Designing a helical binder for ribosomal protein uL10

A lone phenylalanine stands out among the leucines, isoleucines and valines of the binding site on our target, large ribosomal subunit protein uL10 from an unclassified Candidatus Margulisiibacteriota bacterium. Nothing here is assayed: every structure and every effect on binding is a model's prediction.

Target: MVRPEKVKVVDETRSIIDESSIAIVADYRGTNVTKLNELRNKLRESDTVCKVLKNTLVKIALTEAKVPFNEELFVGPSIFIFGKSDPVTPAKVLADFAKNNEFFKVKGGFLDKKQITIADIKNLASLPNREQLIAQVIGTMNAPIRGLVTVLSGPMRNFANVIEAIRKQKEDGNQ

Starting binder: SEEMIEILYDFQVANFRKSVEARITIEDMVAKGFSEEEVLAKANEFMKQLDAILDYALEQLENL

Predicted complex (target, then binder):
Amino acid sequence: MVRPEKVKVVDETRSIIDESSIAIVADYRGTNVTKLNELRNKLRESDTVCKVLKNTLVKIALTEAKVPFNEELFVGPSIFIFGKSDPVTPAKVLADFAKNNEFFKVKGGFLDKKQITIADIKNLASLPNREQLIAQVIGTMNAPIRGLVTVLSGPMRNFANVIEAIRKQKEDGNQ
Amino acid sequence: SEEMIEILYDFQVANFRKSVEARITIEDMVAKGFSEEEVLAKANEFMKQLDAILDYALEQLENL
């Protein structure tokens, strides 16, 4: 086993991974300390953990937690953001931070212990927050609430359409 | 109402999480060479789970 201080970091990281709904991995090179502290403070207002960690120790923790990962995610030094309860808020904060900080690059992440892409993180960040939902509800006051739920089902419909296309292609291809 | 907003928010998150799980699972099964029958059976299971998430949200909204 490696030195005790590294074992402690791995064990702590594994515990955080087990408690988290989302983990976001980003390259922070080129982002000054003042901006990183602003990010940390903004994330502190939610149920998040924000840490710079050695990629090798995180990979050990992921392996021990049986979370599969692509090695490409861990190229270059990384800052890790773990959201415990709400996966949307950390994704929104990081997406907005990356937009306003040219050198801060989201590399990917994990949702429910499954590796997700930058595109998945952007899509998660685009979900309406509570204030935006209030505005949508006000805008639909003269429409059935069922219609609003249908609009919010968009990601599920995209998945359903893909599955149905596969099924239809199989049926047509039996000849 | 605040209750309605929380139901809608929770639905969005649950729907997104299940959709991502379903996509990744199906992609992994295809990559591992599972048969088309096995893939479609799993896909149908996910479709039922997604429908259940929607039905739960609608039920909660109707009970407000």
């Amino acid at each position: 086993m490696v030195r005790p201080e590294k074992v402690k970091v791995v064990d702590e990281t594994r515990s955080i991974i087990d408690e988290s709904s989302i983990a976001i991995v980003a390259d922070y090179r080129g982002t000054n300390v003042t901006k990183l502290n602003e990010l940390r403070n903004k994330l502190r207002e939610s149920d998040t953990v924000c840490k710079v960690l050695k990629n090798t120790l995180v990979k050990i923790a992921l392996t021990e937690a049986k979370v599969p990962f692509n090695e490409e995610l861990f190229v270059g030094p990384s800052i890790f953001i773990f959201g415990k309860s709400d996966p949307v808020t950390p994704a929104k904060v990081l997406a907005d931070f990356a937009k306003n900080n040219e050198f801060f690059k989201v590399k990917g992440g994990f949702l429910d212990k499954k590796q997700i892409t930058i595109a998945d993180i952007k899509n998660l960040a685009s979900l309406p927050n509570r204030e935006q939902l209030i505005a949508q509800v006000i805008g639909t006051m003269n429409a059935p609430i069922r219609g609003l739920v249908t609009v919010l089902s968009g990601p599920m419909r995209n998945f359903a359409n893909v599955i149905e296309a596969i099924r239809k292609q199989k049926e047509d291809g039996n000849q | 109402s605040e209750e309605m907003i929380e139901i809608l928010y929770d639905f969005q998150v649950a729907n997104f999480r299940k959709s991502v799980e379903a996509r990744i699972t199906i992609e992994d099964m295809v990559a591992k060479g599972f048969s088309e029958e096995e893939v479609l059976a799993k896909a149908n299971e996910f479709m039922k789970q997604l429908d259940a998430i929607l039905d739960y949200a609608l039920e909660q909204l109707e009970n407000l």

The binder has two helices and 64 residues. All mutations are in the binder, and residues numbered above 64 belong to the target. Each mutant is built on, and compared with, the running best, initially the starting binder.

What happens to affinity when p.Leu40Phe/p.Leu50Phe/p.Leu58Ile is introduced? Prediction: it holds steady, and the running best stays. In the second helix, Phe40 adds Ile163 and Ile166 to leucine's contact with Arg167, while Phe50 and Ile58 keep their predecessors' partners. This face seems to accept hydrophobic swaps without rewarding them.

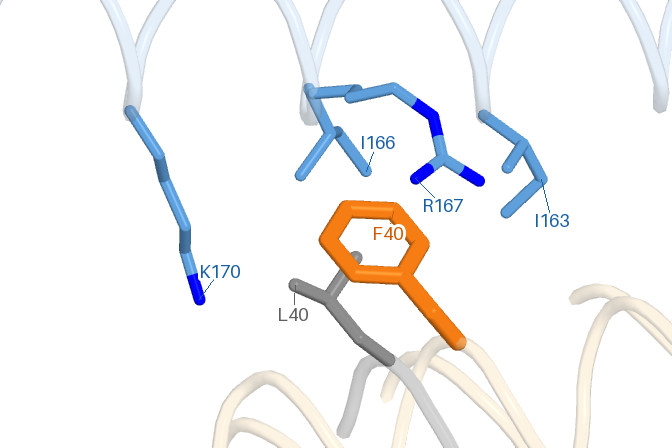
Mutation p.Leu40Phe beside Ile163, Ile166, Arg167 and Lys170, with the old side chain gray, the new orange and target residues blue. Dashes in these pictures mark polar contacts in a single prediction; a bond that most other predictions lack is treated as absent in the text.

Is there any binding benefit from p.Ile5Asp/p.Asn15Ile/p.Ser19Ile/p.Leu58Met? Prediction: none, it is a severe liability. The mutant cannot be placed reliably on the target, so explanations rest on the old contacts. Ile5, in the first helix, nestles against Arg130, Leu133 and Ile134, and a charge on that largely greasy patch is a plausible culprit among the four.

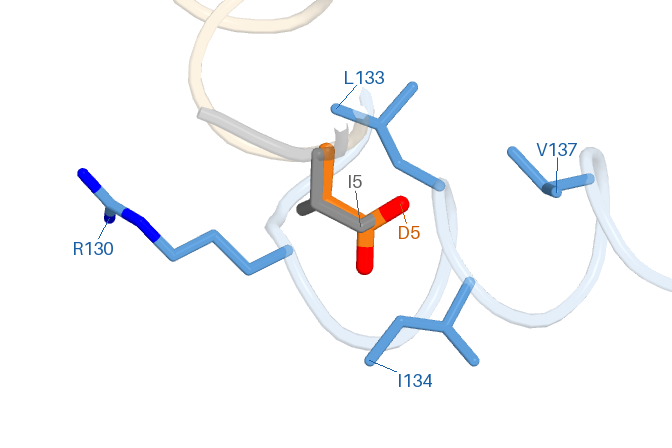
Mutation p.Ile5Asp, laid onto the earlier pose, with Arg130, Leu133, Ile134 and Val137.

Does p.Arg17Val/p.Ser19Val hold onto the target as well as before? Prediction: no, less well, and its position is uncertain. Arg17 lies along Leu111 and forms a salt bridge with Asp112, which valine cannot do. Ser19 only grazes Pro155 and Met156, though a branched replacement could also contribute.

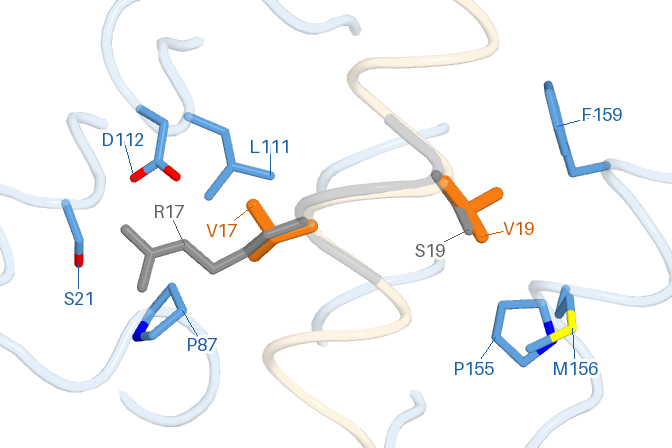
Mutations p.Arg17Val/p.Ser19Val near Leu111, Asp112, Pro155 and Met156.

How would binding shift with p.Tyr9Val/p.Gln12Met/p.Ala22Met/p.Ile24Glu? Prediction: it would likely weaken sharply, with no dependable arrangement on the target. Tyr9 hydrogen-bonds to Asp86 while leaning on Arg130 and Leu133, and Gln12 bonds to the backbone of Pro128. Their replacements lack those polar groups, although the changes beside Phe159 and Lys114, at positions 22 and 24, may also matter.

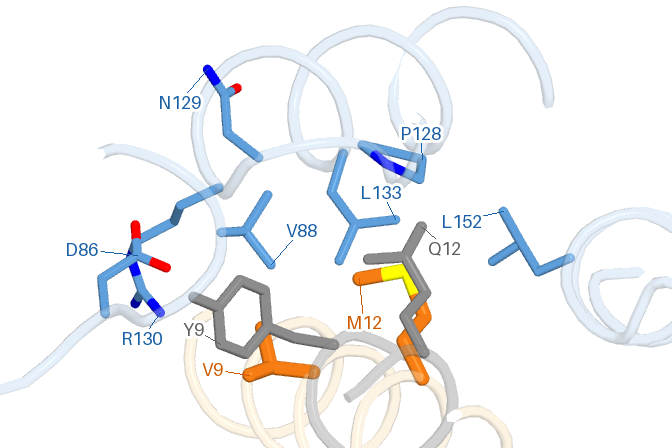
Mutations p.Tyr9Val/p.Gln12Met near Asp86, Pro128, Arg130 and Leu133.

Suppose p.Leu8Lys/p.Phe11Leu/p.Glu21Ser/p.Glu37Asp were present. Would the binder be poorer? Prediction: yes, much poorer, and no clear binding mode emerges. Leu8 touches Leu152, and Phe11 covers Val149, Leu152 and Ser153. Adding a charge and shrinking the cover could both spoil this mostly hydrophobic stretch.

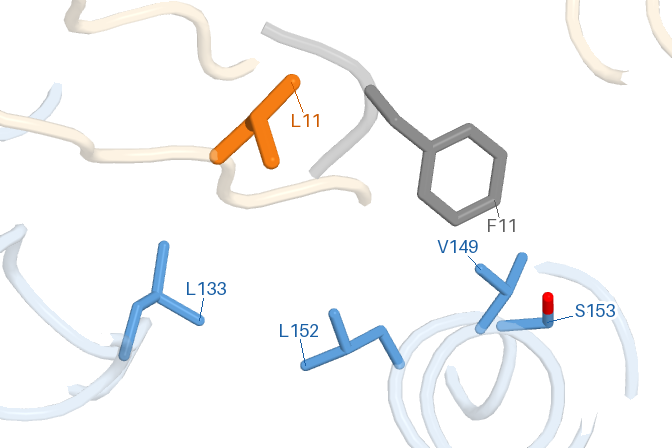
Mutation p.Phe11Leu, laid onto the earlier pose, with Val149, Leu152 and Ser153.

What does p.Met4Phe/p.Ile5Val/p.Leu50Trp do to affinity? Prediction: it holds steady, so the mutant is not kept. Val5 preserves isoleucine's partners, suggesting that a smaller branched hydrophobe suffices. Phe4 adds Leu148 to Val137 and Ile145, while Trp50 trades Phe159 for Ser153.

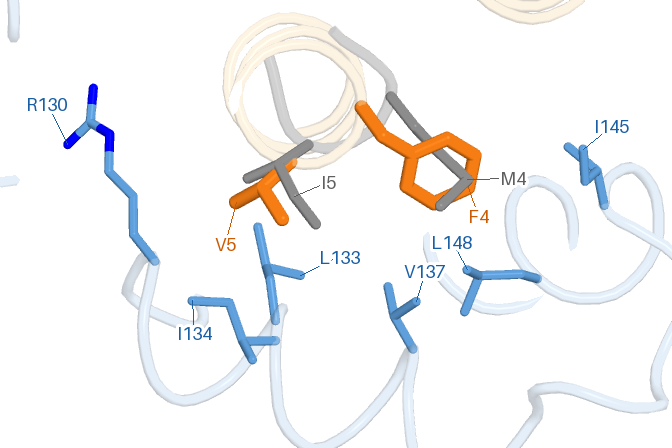
Mutations p.Met4Phe/p.Ile5Val among Arg130, Leu133, Ile134, Val137, Ile145 and Leu148.

Does binding benefit from p.Leu8Phe/p.Arg17Leu/p.Leu50Met? Prediction: no, it suffers badly, and the placement is unreliable. The Asp112 salt bridge is again impossible, and a ring at position 8 may crowd Leu152. Position 50, having tolerated two aromatics, is a weaker suspect.

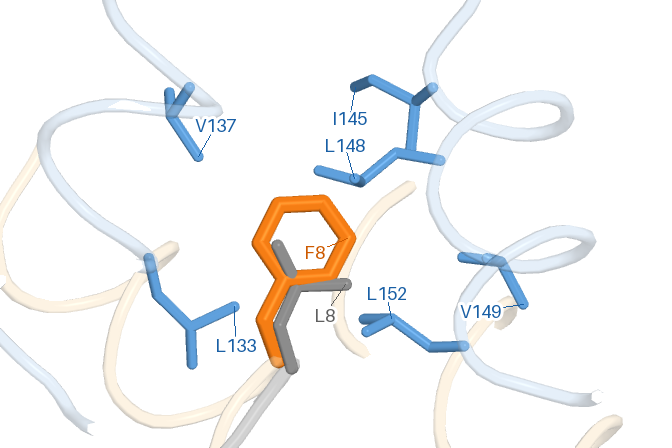
Mutation p.Leu8Phe near Val137, Leu148, Val149 and Leu152.

Does p.Phe11Tyr/p.Arg23Val/p.Asp51Glu grip the target as well as before? Prediction: no, it holds less well, without settling into a trustworthy position. Valine cannot replace the salt bridge from Arg23 to Asp120, and Tyr11 brings a hydroxyl toward Val149 and Leu152. Either could explain the loss.

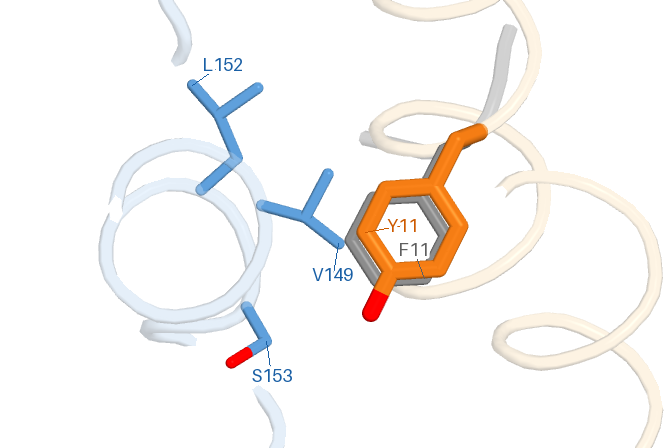
Mutation p.Phe11Tyr beside Val149, Leu152 and Ser153.

How would binding shift if the binder took on p.Tyr9Met/p.Gln12Leu/p.Ser19Leu/p.Ala43Met? Prediction: it would likely weaken, leaving the complex poorly defined. Once more the groups that bond to Asp86 and Pro128 disappear together, hinting that hydrophobic bulk is no substitute. Enlarging Ser19, or Ala43 against Ile163, could also hurt.

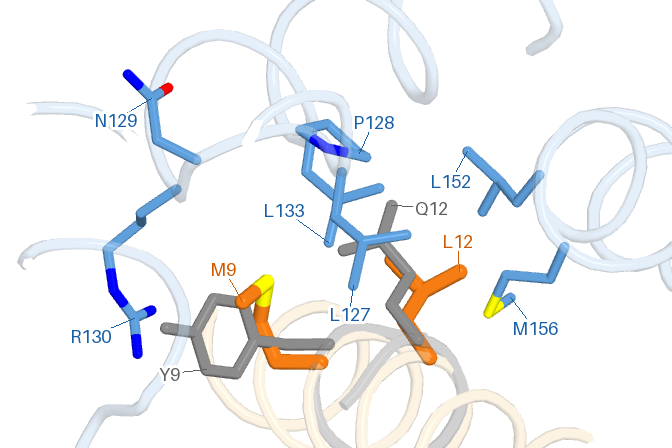
Mutations p.Tyr9Met/p.Gln12Leu near Pro128, Arg130 and Leu133.

Suppose the binder carried p.Glu21Trp/p.Leu58Phe. Would it be poorer? Prediction: no, about as good, and the running best stands. Trp21 still meets Lys114, and Phe58 still meets Arg146 and Val149, so the larger rings find no new partners.

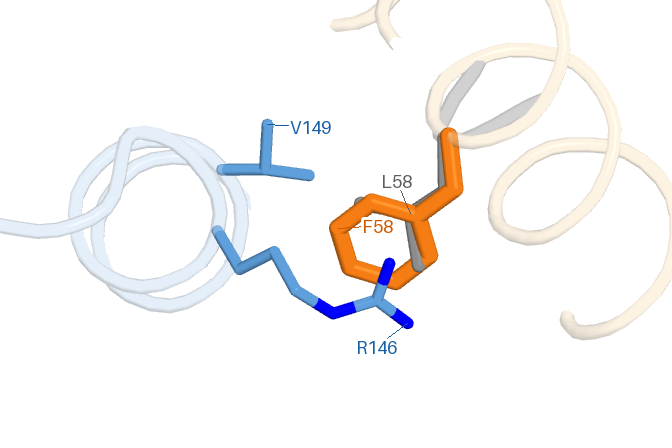
Mutation p.Leu58Phe against Arg146 and Val149.

What happens to affinity with p.Phe16Tyr/p.Phe46Leu? Prediction: it holds steady, and neither mutation is adopted. Tyr16 keeps phenylalanine's place among Leu111, Asn123, Leu124 and Leu127, adding Pro155 and a hydrogen bond to the Asp120 backbone. Leu46 stays against Phe159. Small contact losses at binder positions 4 and 9 may offset the gains.

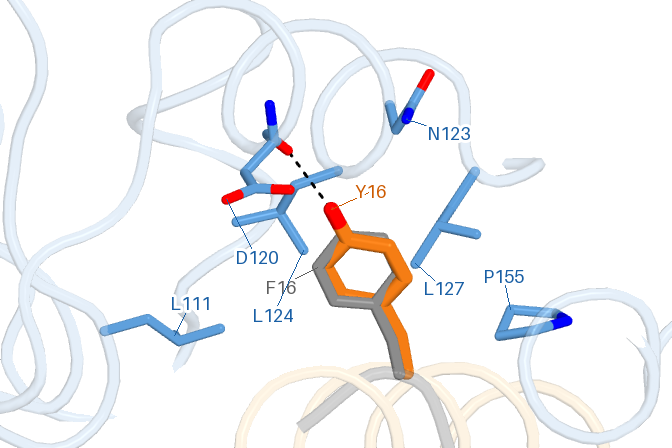
Mutation p.Phe16Tyr among Leu111, Asp120, Asn123, Leu124, Leu127 and Pro155.

Is there any benefit from p.Met4Tyr/p.Val20Trp/p.Glu37Lys? Prediction: yes, binding improves, and this becomes the running best. Val20 reaches only Leu111, whereas Trp20 also spreads across Lys114, Gln115, Ile116 and Asp120, hydrogen-bonding to the last. A broad ring with a hydrogen-bond donor suits this mixed surface and is the likeliest contributor, though it is never tested alone. Tyr4 keeps methionine's partners, and position 37 stays off the interface.

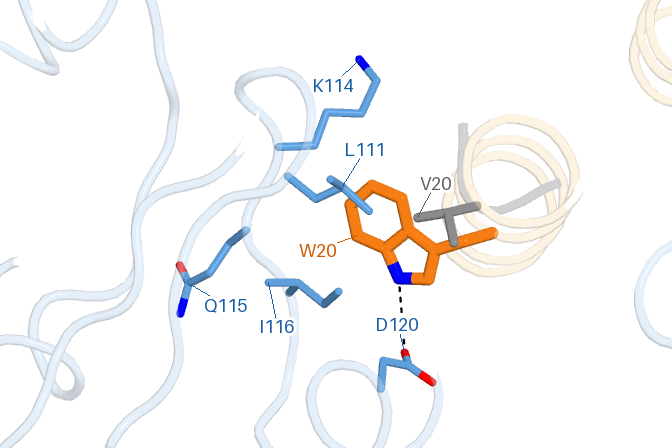
Mutation p.Val20Trp beside Leu111, Lys114, Gln115, Ile116 and Asp120.

Does p.Ala22Asp/p.Leu61Arg hold on as well as the running best? Prediction: no, far less well. Asp22 still touches Phe159 and Arg61 still touches Ile145, but each now presses a charge against a hydrophobic side chain, probably at the cost of shedding water. The binder's Glu21 also comes close to the like-charged Asp112.

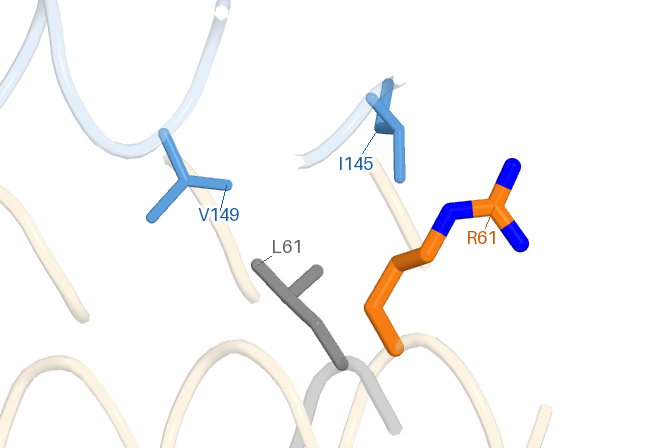
Mutation p.Leu61Arg near Ile145 and Val149.

How would binding shift with p.Met47Glu/p.Leu54Tyr? Prediction: it would probably strengthen, and both mutations are carried forward. Leu54 only skims the target in the running best, while Tyr54 rests on Val149 and Thr150 and hydrogen-bonds to Thr150, plausibly filling an underused spot. Glu47 loses Ala160 but keeps Phe159, so a charge near that ring is not always prohibitive.

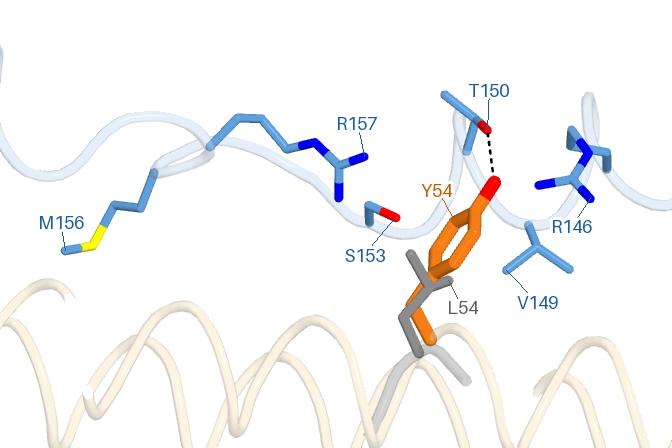
Mutation p.Leu54Tyr near Val149, Thr150, Ser153 and Met156.

Suppose p.Leu8Phe/p.Val13Leu were present. Would the binder be poorer? Prediction: yes, poorer. Phe8 extends beyond Leu152 to Val137, Leu148 and Val149, but the binder's Tyr4 loses Val137 and Leu148, as though displaced. Leu13 keeps Pro87 and loses Val88. Extra contacts at one position can come at a neighbour's expense.

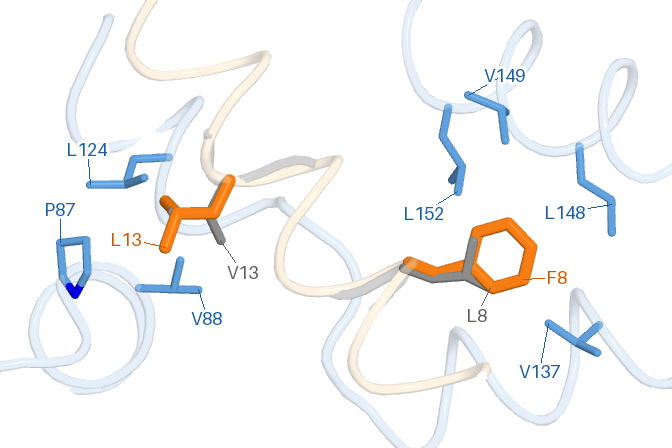
Mutations p.Leu8Phe/p.Val13Leu near Pro87, Val88, Val137, Leu148, Val149 and Leu152.

What happens to affinity when p.Glu2Asp/p.Tyr4Arg/p.Leu40Glu/p.Asp55Asn is introduced? Prediction: it rises, giving a new running best. The mutated residues' contacts do not explain why. Arg4 gives up most of tyrosine's packing, Glu40 only brushes Ile163, and positions 2 and 55 have no lasting partners. A new salt bridge from the binder's Glu62 to Arg146 may help.

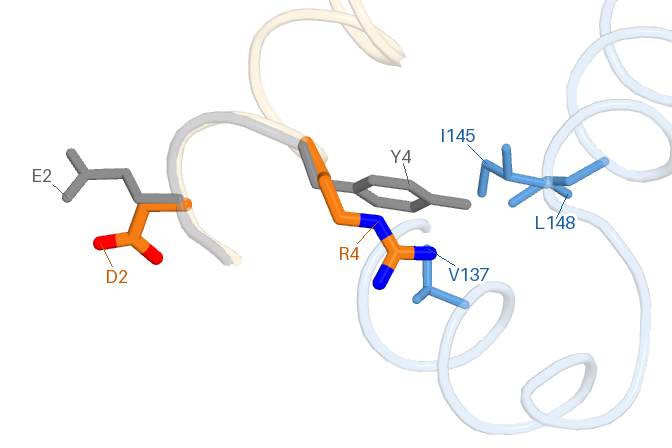
Mutations p.Glu2Asp/p.Tyr4Arg, shown with Val137, Ile145 and Leu148.

Does binding gain from p.Ile5Met/p.Arg17Asn/p.Ala31Val? Prediction: no, it is a major liability, and the mutant finds no convincing placement. Asn17 cannot form the Asp112 salt bridge, and flexible methionine may fit the patch around Leu133 and Ile134 less snugly than isoleucine. Ala31 lies off the interface.

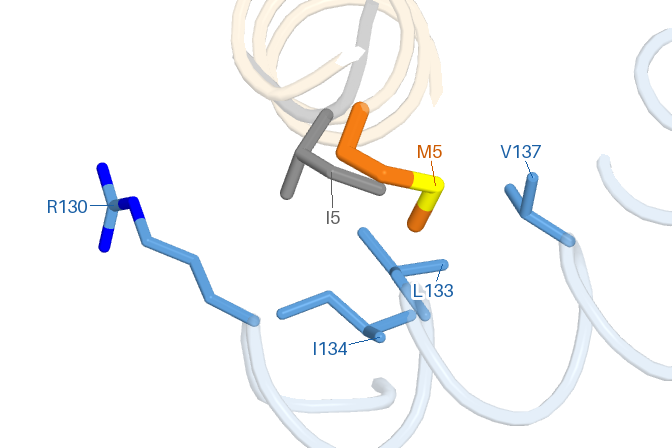
Mutation p.Ile5Met, laid onto the earlier pose, with Arg130, Leu133, Ile134 and Val137.

The overall best carries p.Glu2Asp/p.Met4Arg/p.Val20Trp/p.Glu37Lys/p.Leu40Glu/p.Met47Glu/p.Leu54Tyr/p.Asp55Asn. It is predicted to bind far better than the starting binder, with a confidently modelled interface.

Final binder: SDERIEILYDFQVANFRKSWEARITIEDMVAKGFSEKEVEAKANEFEKQLDAIYNYALEQLENL

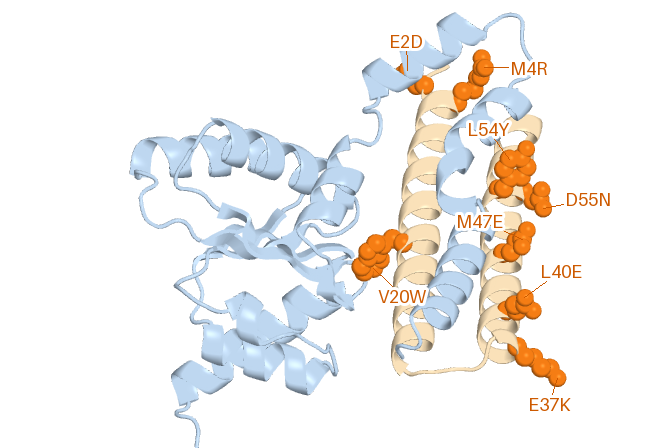
The final complex, with the target pale blue, the binder pale orange and side chains that differ from the start as orange spheres.

What does this target want? Since mutations always come in groups, each preference is an inference. Along the first helix, the predictions favor a branched hydrophobe at 5, leucine at 8, phenylalanine at 11, an aromatic at 16 and tryptophan at 20. They also favor keeping the polar anchors: Tyr9 for Asp86, Gln12 for the Pro128 backbone, Arg17 for Asp112 and Arg23 for Asp120. On the second helix, they favor tyrosine at 54 to pair with Thr150, and hydrophobes at 58 and 61. Positions 4, 40 and 50 appear permissive.

The predictions argue against charges at 5, 8, 22 and 61, a bulky ring at 8, hydrophobic replacements for Ser19, and trading the polar anchors for side chains that cannot make their bonds.